Mutating a nanobody against a bacterial anti-sigma factor antagonist

The starting design was a nanobody (VHH) set against a bacterial anti-sigma factor antagonist. All structures and effects on binding described here are a prediction model's presumably reasonable guesses, not measurements.

Target sequence: MQIETTIRDGVSVTAISGRMDATTVSQFSEECQKLLESGAGRFIIDLGGLEYISSAGLRGILTMGKACRAKGAALAFCSMQSMVADMFKLSGFTSILNVFPTLEDALAGLR

Starting design: QVQLVESGGGLVQPGGSLRLSCAASGFTFSSEEMNWVRQPPGKGLEWVSDIDPSGEDITYADSVEGRFTIIRDNDKKMVYLQMTSLKTEDTAVYYCARGPILKPPGSGNGNINYEGQGTQVTVSS

Backbone model:
């Protein structure tokens, strides 16, 4: 799993590629924790390169959501491929998380 | 019809205590995650705490951790918020809300519908 964070308009944009499962989810969790500890207050997770997410990956997403909520930080997800979007929907995540079709939509939504 | 009725607010000095109550009806209370949220004067909604259906998974906002306690009574369909060591920054209208809340409160089009009128807490010397 590849993970890269950039800053756009004061927003932390973390792009994820490959697979998020029990063997890779810790890379995501560690990056998110580092950014939260650095004082970042607005996050976008770009899932455009994510081809697969397991139940362990979904729990990692929920844990990040709860960590952001505790600190009052804003969080959004964008650009999901159809299989990952289906997993979010089946898990109920699309009703409780900020999800956008594109990165530009997510940037506008967090402004 | 879903109803959430908050009560127990009032005027209190800094360092004081209050217990808020939320009476719920019109849904299967014992199956729902329950939350407290608040709206400080002139500001958006802030999430405060949640409690899962079993009462075993409880979380708090960092700003209230150690001072506030959320409690549920599934038999009476009640949620409580025990507040201690109150600060002027805790001044807000407090609402209970059902279901998971991970979106920022006050994002406009979220599913956060506080069904009740809320209860005013004012912390002032």
């Amino acid at each position: 799993m590849q993970i890269e964070t950039t800053i756009r308009d004061g927003v932390s944009v973390t792009a994820i590629s490959g697979r998020m499962d029990a063997t890779t989810v810790s890379q995501f969790s560690e990056e998110c924790q580092k950014l939260l500890e650095s004082g970042a207050g607005r996050f976008i997770i770009d899932l455009g390169g994510l081809e697969y997410i397991s139940s362990a990956g979904l729990r990692g997403i929920l844990t990040m959501g709860k960590a952001c909520r505790a600190k009052g930080a804003a969080l959004a997800f964008c650009s999901m491929q159809s299989m990952v979007a289906d997993m979010f929907k089946l898990s109920g995540f699309t009703s409780i998380l900020n999800v956008f079709p594109t990165l530009e939509d997510a940037l506008a939504g967090l402004r | 019809q879903v109803q959430l009725v908050e009560s127990g607010g009032g005027l209190v000095q800094p360092g004081g205590s209050l217990r808020l109550s939320c009476a719920a009806s019109g849904f299967t209370f014992s199956s729902e995650e329950m939350n407290w949220v608040r709206q400080p004067p002139g500001k958006g909604l802030e999430w405060v705490s949640d409690i899962d259906p079993s009462g075993e998974d409880i979380t708090y906002a960092d700003s209230v951790e150690g001072r506030f306690t959320i409690i549920r009574d599934n038999d009476k369909k009640m949620v409580y918020l025990q507040m201690t060591s109150l600060k002027t920054e805790d001044t807000a209208v407090y609402y209970c809300a059902r279901g998971p809340i991970l979106k920022p409160p006050g994002s406009g089009n979220g599913n956060i519908n506080y069904e009740g009128q809320g209860t005013q807490v004012t912390v002032s010397s």

Residues are numbered sequentially along each chain, not by an antibody scheme. The nanobody sat around R69, an arginine on a target helix. Binder W47 lay against it, D50 formed a salt bridge with it, and T59 and the backbone of I101 hydrogen-bonded to it. Nearby, binder D62 made a backbone hydrogen bond with target A70 and a salt bridge with target K71.

In the binder's third hypervariable loop, CDR3, P100 rested on target I96, while L102 spanned target K66, R69, I96 and L97. Binder K103 ran along target I96, L97 and N98, and binder P104 met target A74. Each step below mutated the best design so far, called the parent sequence.

1. Within the binder, K103→R left the predicted affinity for the target about the same. Arginine lay along target I96, L97 and N98 as lysine had, although the backbone hydrogen bond with I96 disappeared. Both side chains are long and positively charged, which may explain why one could stand in for the other. The starting design remained the parent sequence.

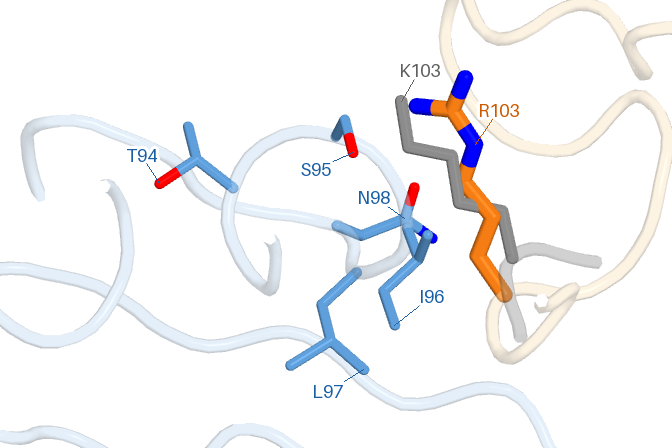
Binder K103→R is shown with target T94 through N98, the old side chain in gray, the new one in orange and the target's residues in blue. Here and below, any dashes link polar atoms that lie close in one sampled model; only those that persist from model to model count as bonds in the text.

2. The model suggested that D50→N hindered recognition of the target. Aspartate had paired with target R69, whereas the variant could not be placed reliably on the target. Asparagine is nearly the same size but neutral, so the loss of charge was the likely cause. The mutation was dropped.

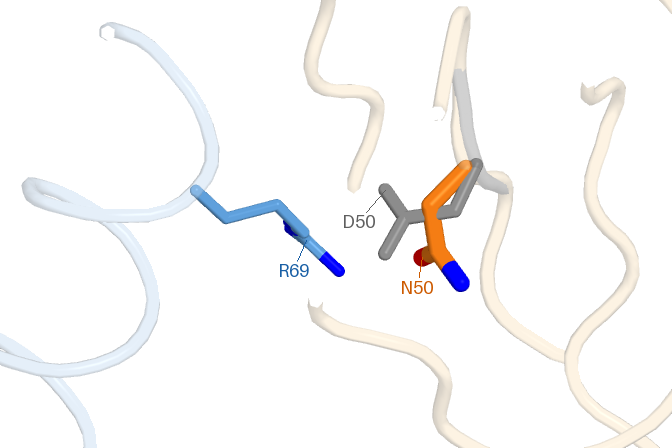
Binder D50→N appears beside target R69, with the variant laid onto the earlier design's pose.

3. Carrying P100→V and L102→Q, the binder was predicted to interact more weakly than the parent sequence. Both original residues had touched target I96, and no dependable binding mode emerged without them. Glutamine may have put a polar amide where leucine's hydrocarbon fitted better, but valine could also have changed the loop's shape. Neither mutation was kept.

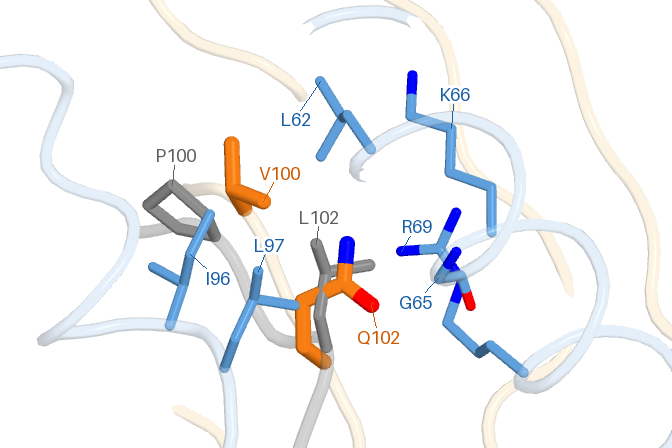
Binder P100→V and L102→Q are drawn with target L62, G65, K66, R69, I96 and L97.

4. Where L102→W was made, the computed affinity slipped. Leucine had fitted between target K66 and R69 on one side and I96 and L97 on the other; with tryptophan, the binder's position became uncertain. Hydrophobicity alone was apparently not enough, and the large ring may have been too bulky for the space. Leucine stayed.

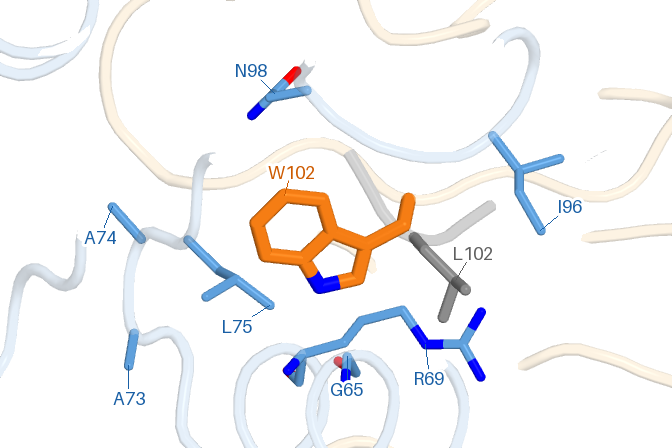
Binder L102→W is shown among target G65, R69, A73, A74, L75, I96 and N98.

5. The G108→E mutation, farther along CDR3, did not appreciably alter the binder's predicted affinity. Neither glycine nor glutamate made a lasting contact with the target, so the added charge presumably had no partner to attract or repel. The parent sequence was unchanged.

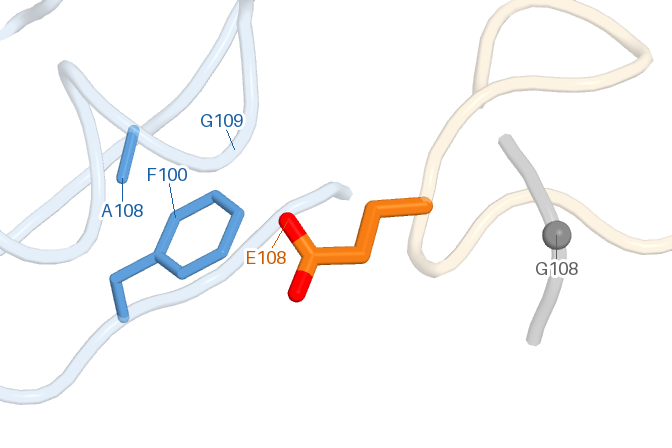
Binder G108→E is shown with target F100, A108 and G109, the old binder laid onto the new pose.

6. According to the model, L102→G impaired recognition of the target. It removed the side chain that had spanned target K66, R69, I96 and L97, and no convincing complex remained. Glycine offers little packing surface and makes a loop more flexible. Together with step 4, this suggested that the position needed a side chain of intermediate size, and leucine was retained.

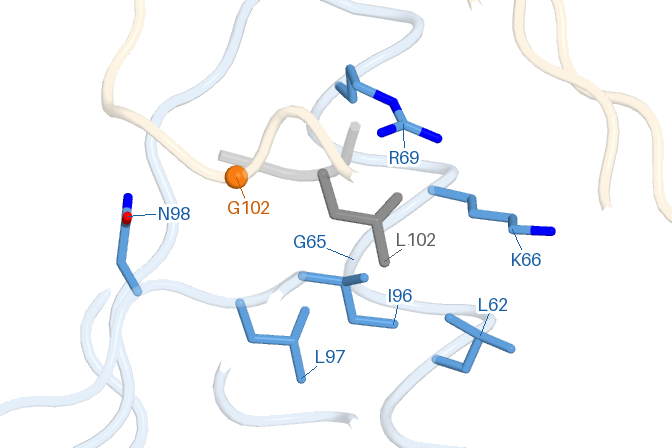
Binder L102→G appears with target L62, G65, K66, R69, I96, L97 and N98.

7. With D57→G, in CDR2, the binder formed a weaker modelled interaction than the parent sequence. Aspartate had only grazed target K66, yet the variant had no well-defined placement. So light a contact did not explain the result, although longer-range attraction to the lysine or a loosened backbone might have mattered. The mutation was discarded.

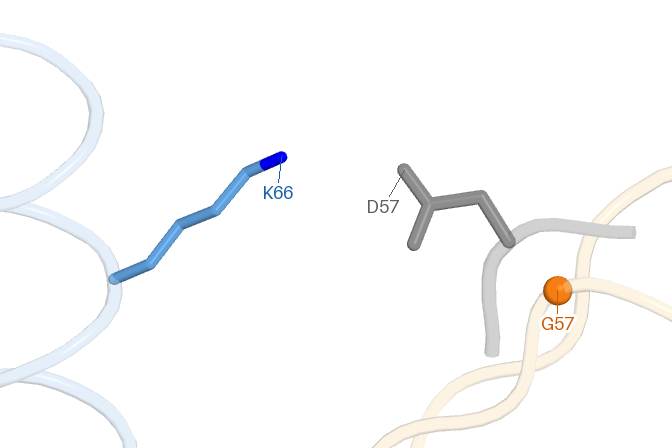
Binder D57→G is drawn beside target K66.

8. When D50→Y and I101→W were made together, predicted affinity fell. Both original residues had held target R69, one by charge and the other through its backbone, and the model could not settle on an arrangement for the variant. Losing the acid echoed step 2, but two large rings may also have crowded the arginine. The effects could not be separated, and both mutations were dropped.

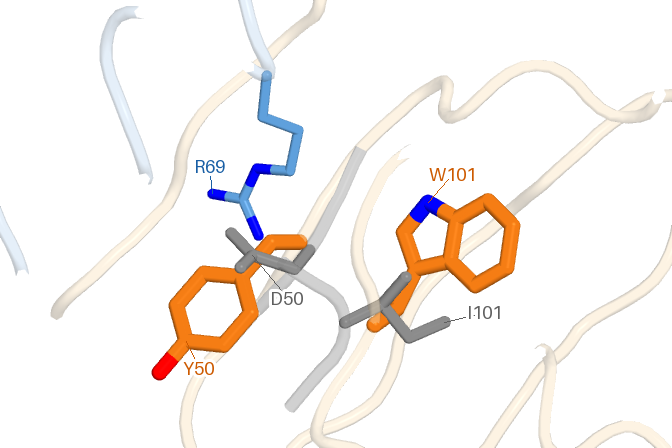
Binder D50→Y and I101→W are shown with target R69, the variant laid onto the earlier design's pose.

9. Within the binder, D57→Y and K103→Y decreased the expected affinity. Aspartate had brushed target K66 and lysine had followed target I96 through N98, but the tyrosines' contacts could not be trusted because the whole complex was uncertain. Step 7 made the loss of D57 a plausible cause, without clearing Y103. The starting design was still the parent sequence.

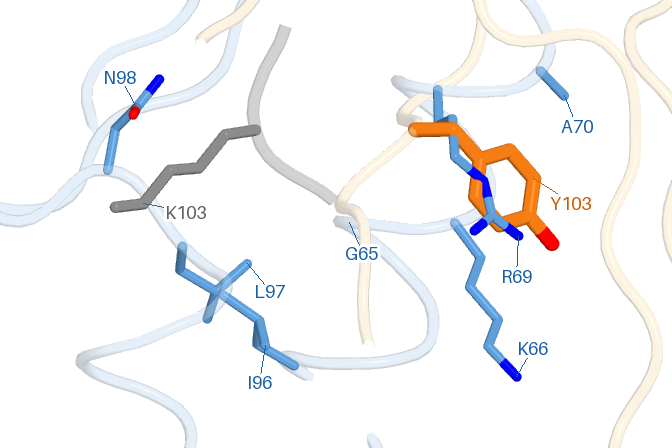
Binder K103→Y appears with target residues including K66, R69, I96, L97 and N98, the variant laid onto the earlier design's pose.

10. The model suggested that D50→E with K103→F enhanced recognition of the target. Glutamate kept the salt bridge with target R69. Phenylalanine only skimmed target I96 and L97, giving up lysine's backbone hydrogen bond, and binder P104 lost its packing against target A74. These thinner contacts did not account for the gain. Glutamate's extra methylene may have let it reach the arginine more comfortably, but neither mutation was tested alone. This variant became the parent sequence.

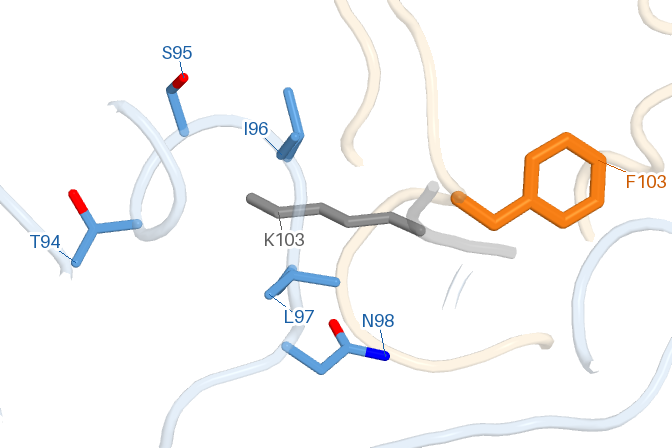
Binder K103→F is shown with target T94, S95, I96, L97 and N98.

11. Carrying F103→N, the binder formed a predicted interaction that roughly matched that of the parent sequence. Phenylalanine's light contacts with target I96 and L97 gave way to similarly light ones that also reached target A73, L75 and N98. Since a small polar residue served about as well, the aromatic ring was probably contributing little. The parent sequence kept F103.

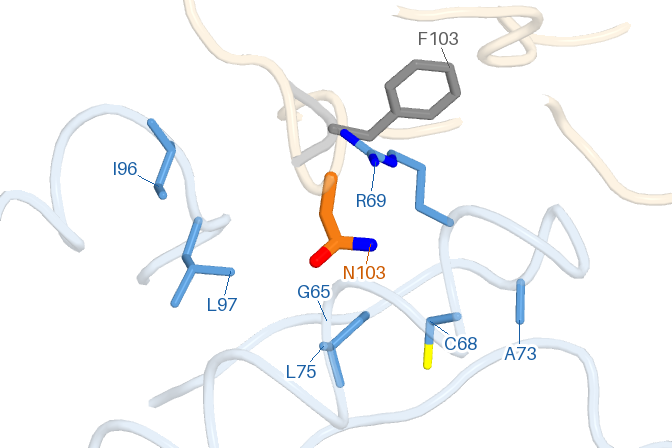
Binder F103→N is drawn with target G65, C68, R69, A73, L75, I96 and L97.

12. Where P100→L and F103→N were combined, the computed affinity climbed. Proline had only brushed target I96 in the parent sequence, whereas leucine packed against it. Asparagine, like phenylalanine, made only glancing contacts, here with target L75, I96, L97 and N98. Because F103→N alone had been neutral, the gain pointed to L100, at least in the company of N103. Its longer hydrophobic side chain presumably covered the target's isoleucine better. Both mutations were carried forward.

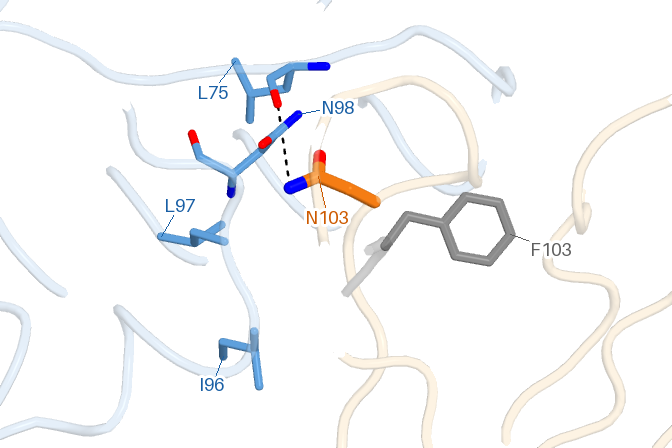
Binder F103→N appears beside target L75, I96, L97 and N98.

13. Together, G106→Y and S107→N left the binder's predicted affinity essentially unaltered. Both original CDR3 residues had grazed target G109. Asparagine continued to do so, while tyrosine settled against target A74. An added contact need not bring a net benefit, and this one may have been offset by the loss of glycine's backbone freedom. Neither mutation was adopted.

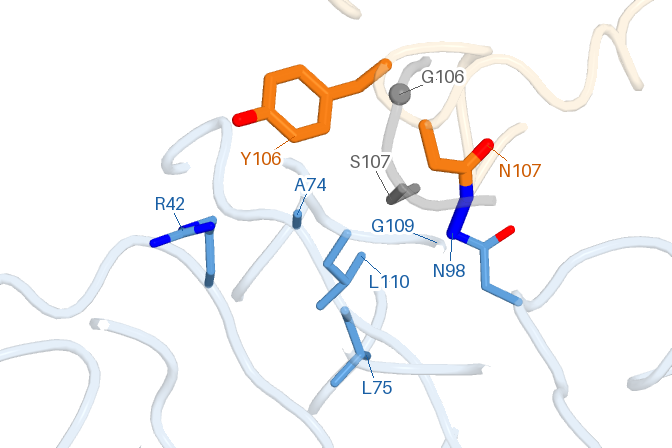
Binder G106→Y and S107→N are shown with target R42, A74, L75, N98, G109 and L110.

14. The model indicated that P104→L greatly enhanced recognition of the target. Proline had made no consistent contact in the parent sequence, and leucine itself touched target R69 and A73 only lightly. The larger changes were next door: binder L102 gained a backbone-to-backbone hydrogen bond with target I96, while binder N103 gained packing against target L97 and a backbone hydrogen bond to target N98. Proline's ring restricts the main chain, so replacing it probably let the loop lie closer along the target. L104 joined the parent sequence.

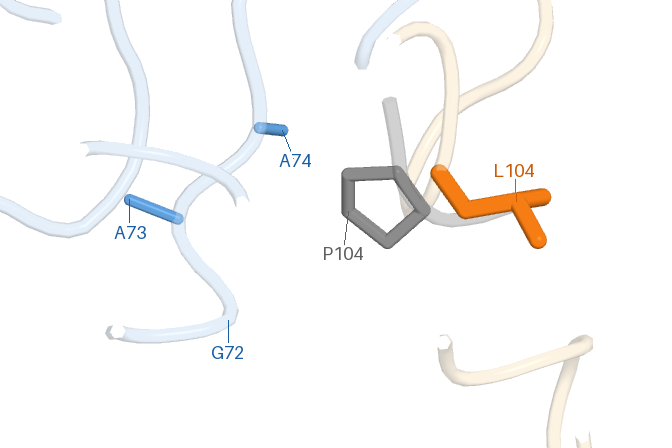
Binder P104→L is drawn with target G72, A73 and A74.

15. With G106→N, the binder's modelled interaction was on a par with that of the parent sequence. Glycine had faint contacts with target N98 and G109, and asparagine kept only the one with N98. As in step 13, the position seemed peripheral and tolerant of change. Glycine was retained.

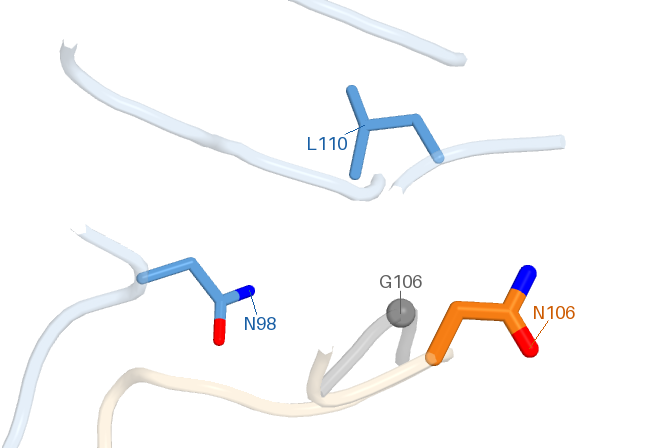
Binder G106→N appears with target N98 and L110.

16. Where E50→D and L104→F were made, predicted affinity dropped sharply. Aspartate still formed the salt bridge with target R69, but phenylalanine brushed target N98 instead of R69 and A73. Binder N103 lost its backbone hydrogen bond to target N98, and binder P105 no longer rested on target G72 and A73. The bulky ring may have displaced the loop, or the shorter acid may have shifted the binder around the arginine. The step could not distinguish these effects, and both mutations were rejected.

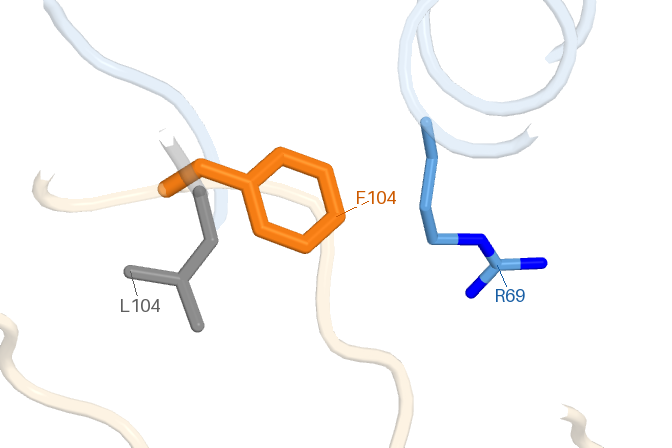
Binder L104→F is shown with target R69.

The best design overall came from step 14. It carried D50→E, P100→L, K103→N and P104→L, and was predicted to bind far better than the starting design, with a confidently modelled interface.

Final design: QVQLVESGGGLVQPGGSLRLSCAASGFTFSSEEMNWVRQPPGKGLEWVSEIDPSGEDITYADSVEGRFTIIRDNDKKMVYLQMTSLKTEDTAVYYCARGLILNLPGSGNGNINYEGQGTQVTVSS

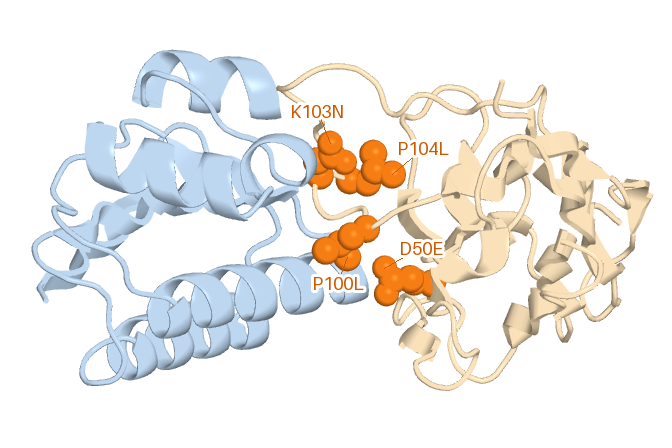
The whole final complex is shown with the target in pale blue, the binder in pale orange and the side chains that differ from the start as orange spheres.

The predictions favored a binder that surrounded target R69 and laid CDR3 along target I96 through V99. Around the arginine, that meant an acid at binder position 50, glutamate in the best design, supported by packing from W47 and hydrogen bonds from T59 and the I101 backbone. Binder D62, never varied, held target A70 and K71.

In CDR3, the predictions favored medium-sized hydrophobic side chains against target I96, with leucine at binder positions 100 and 102. Position 103 accepted several side chains and, as asparagine, hydrogen-bonded through its backbone. Leucine was much preferred to proline at 104, apparently for the loop shape it allowed. Beyond it, binder P105 rested on target G72 through A74, and binder G108 and N109 hydrogen-bonded to target N98 and V99, respectively.

The predictions argued against removing the binder's acids at 50 or 57, replacing L102 with something much larger or smaller, and pairing aspartate at 50 with phenylalanine at 104. The substitutions tried at binder positions 106 through 108 offered no predicted gain.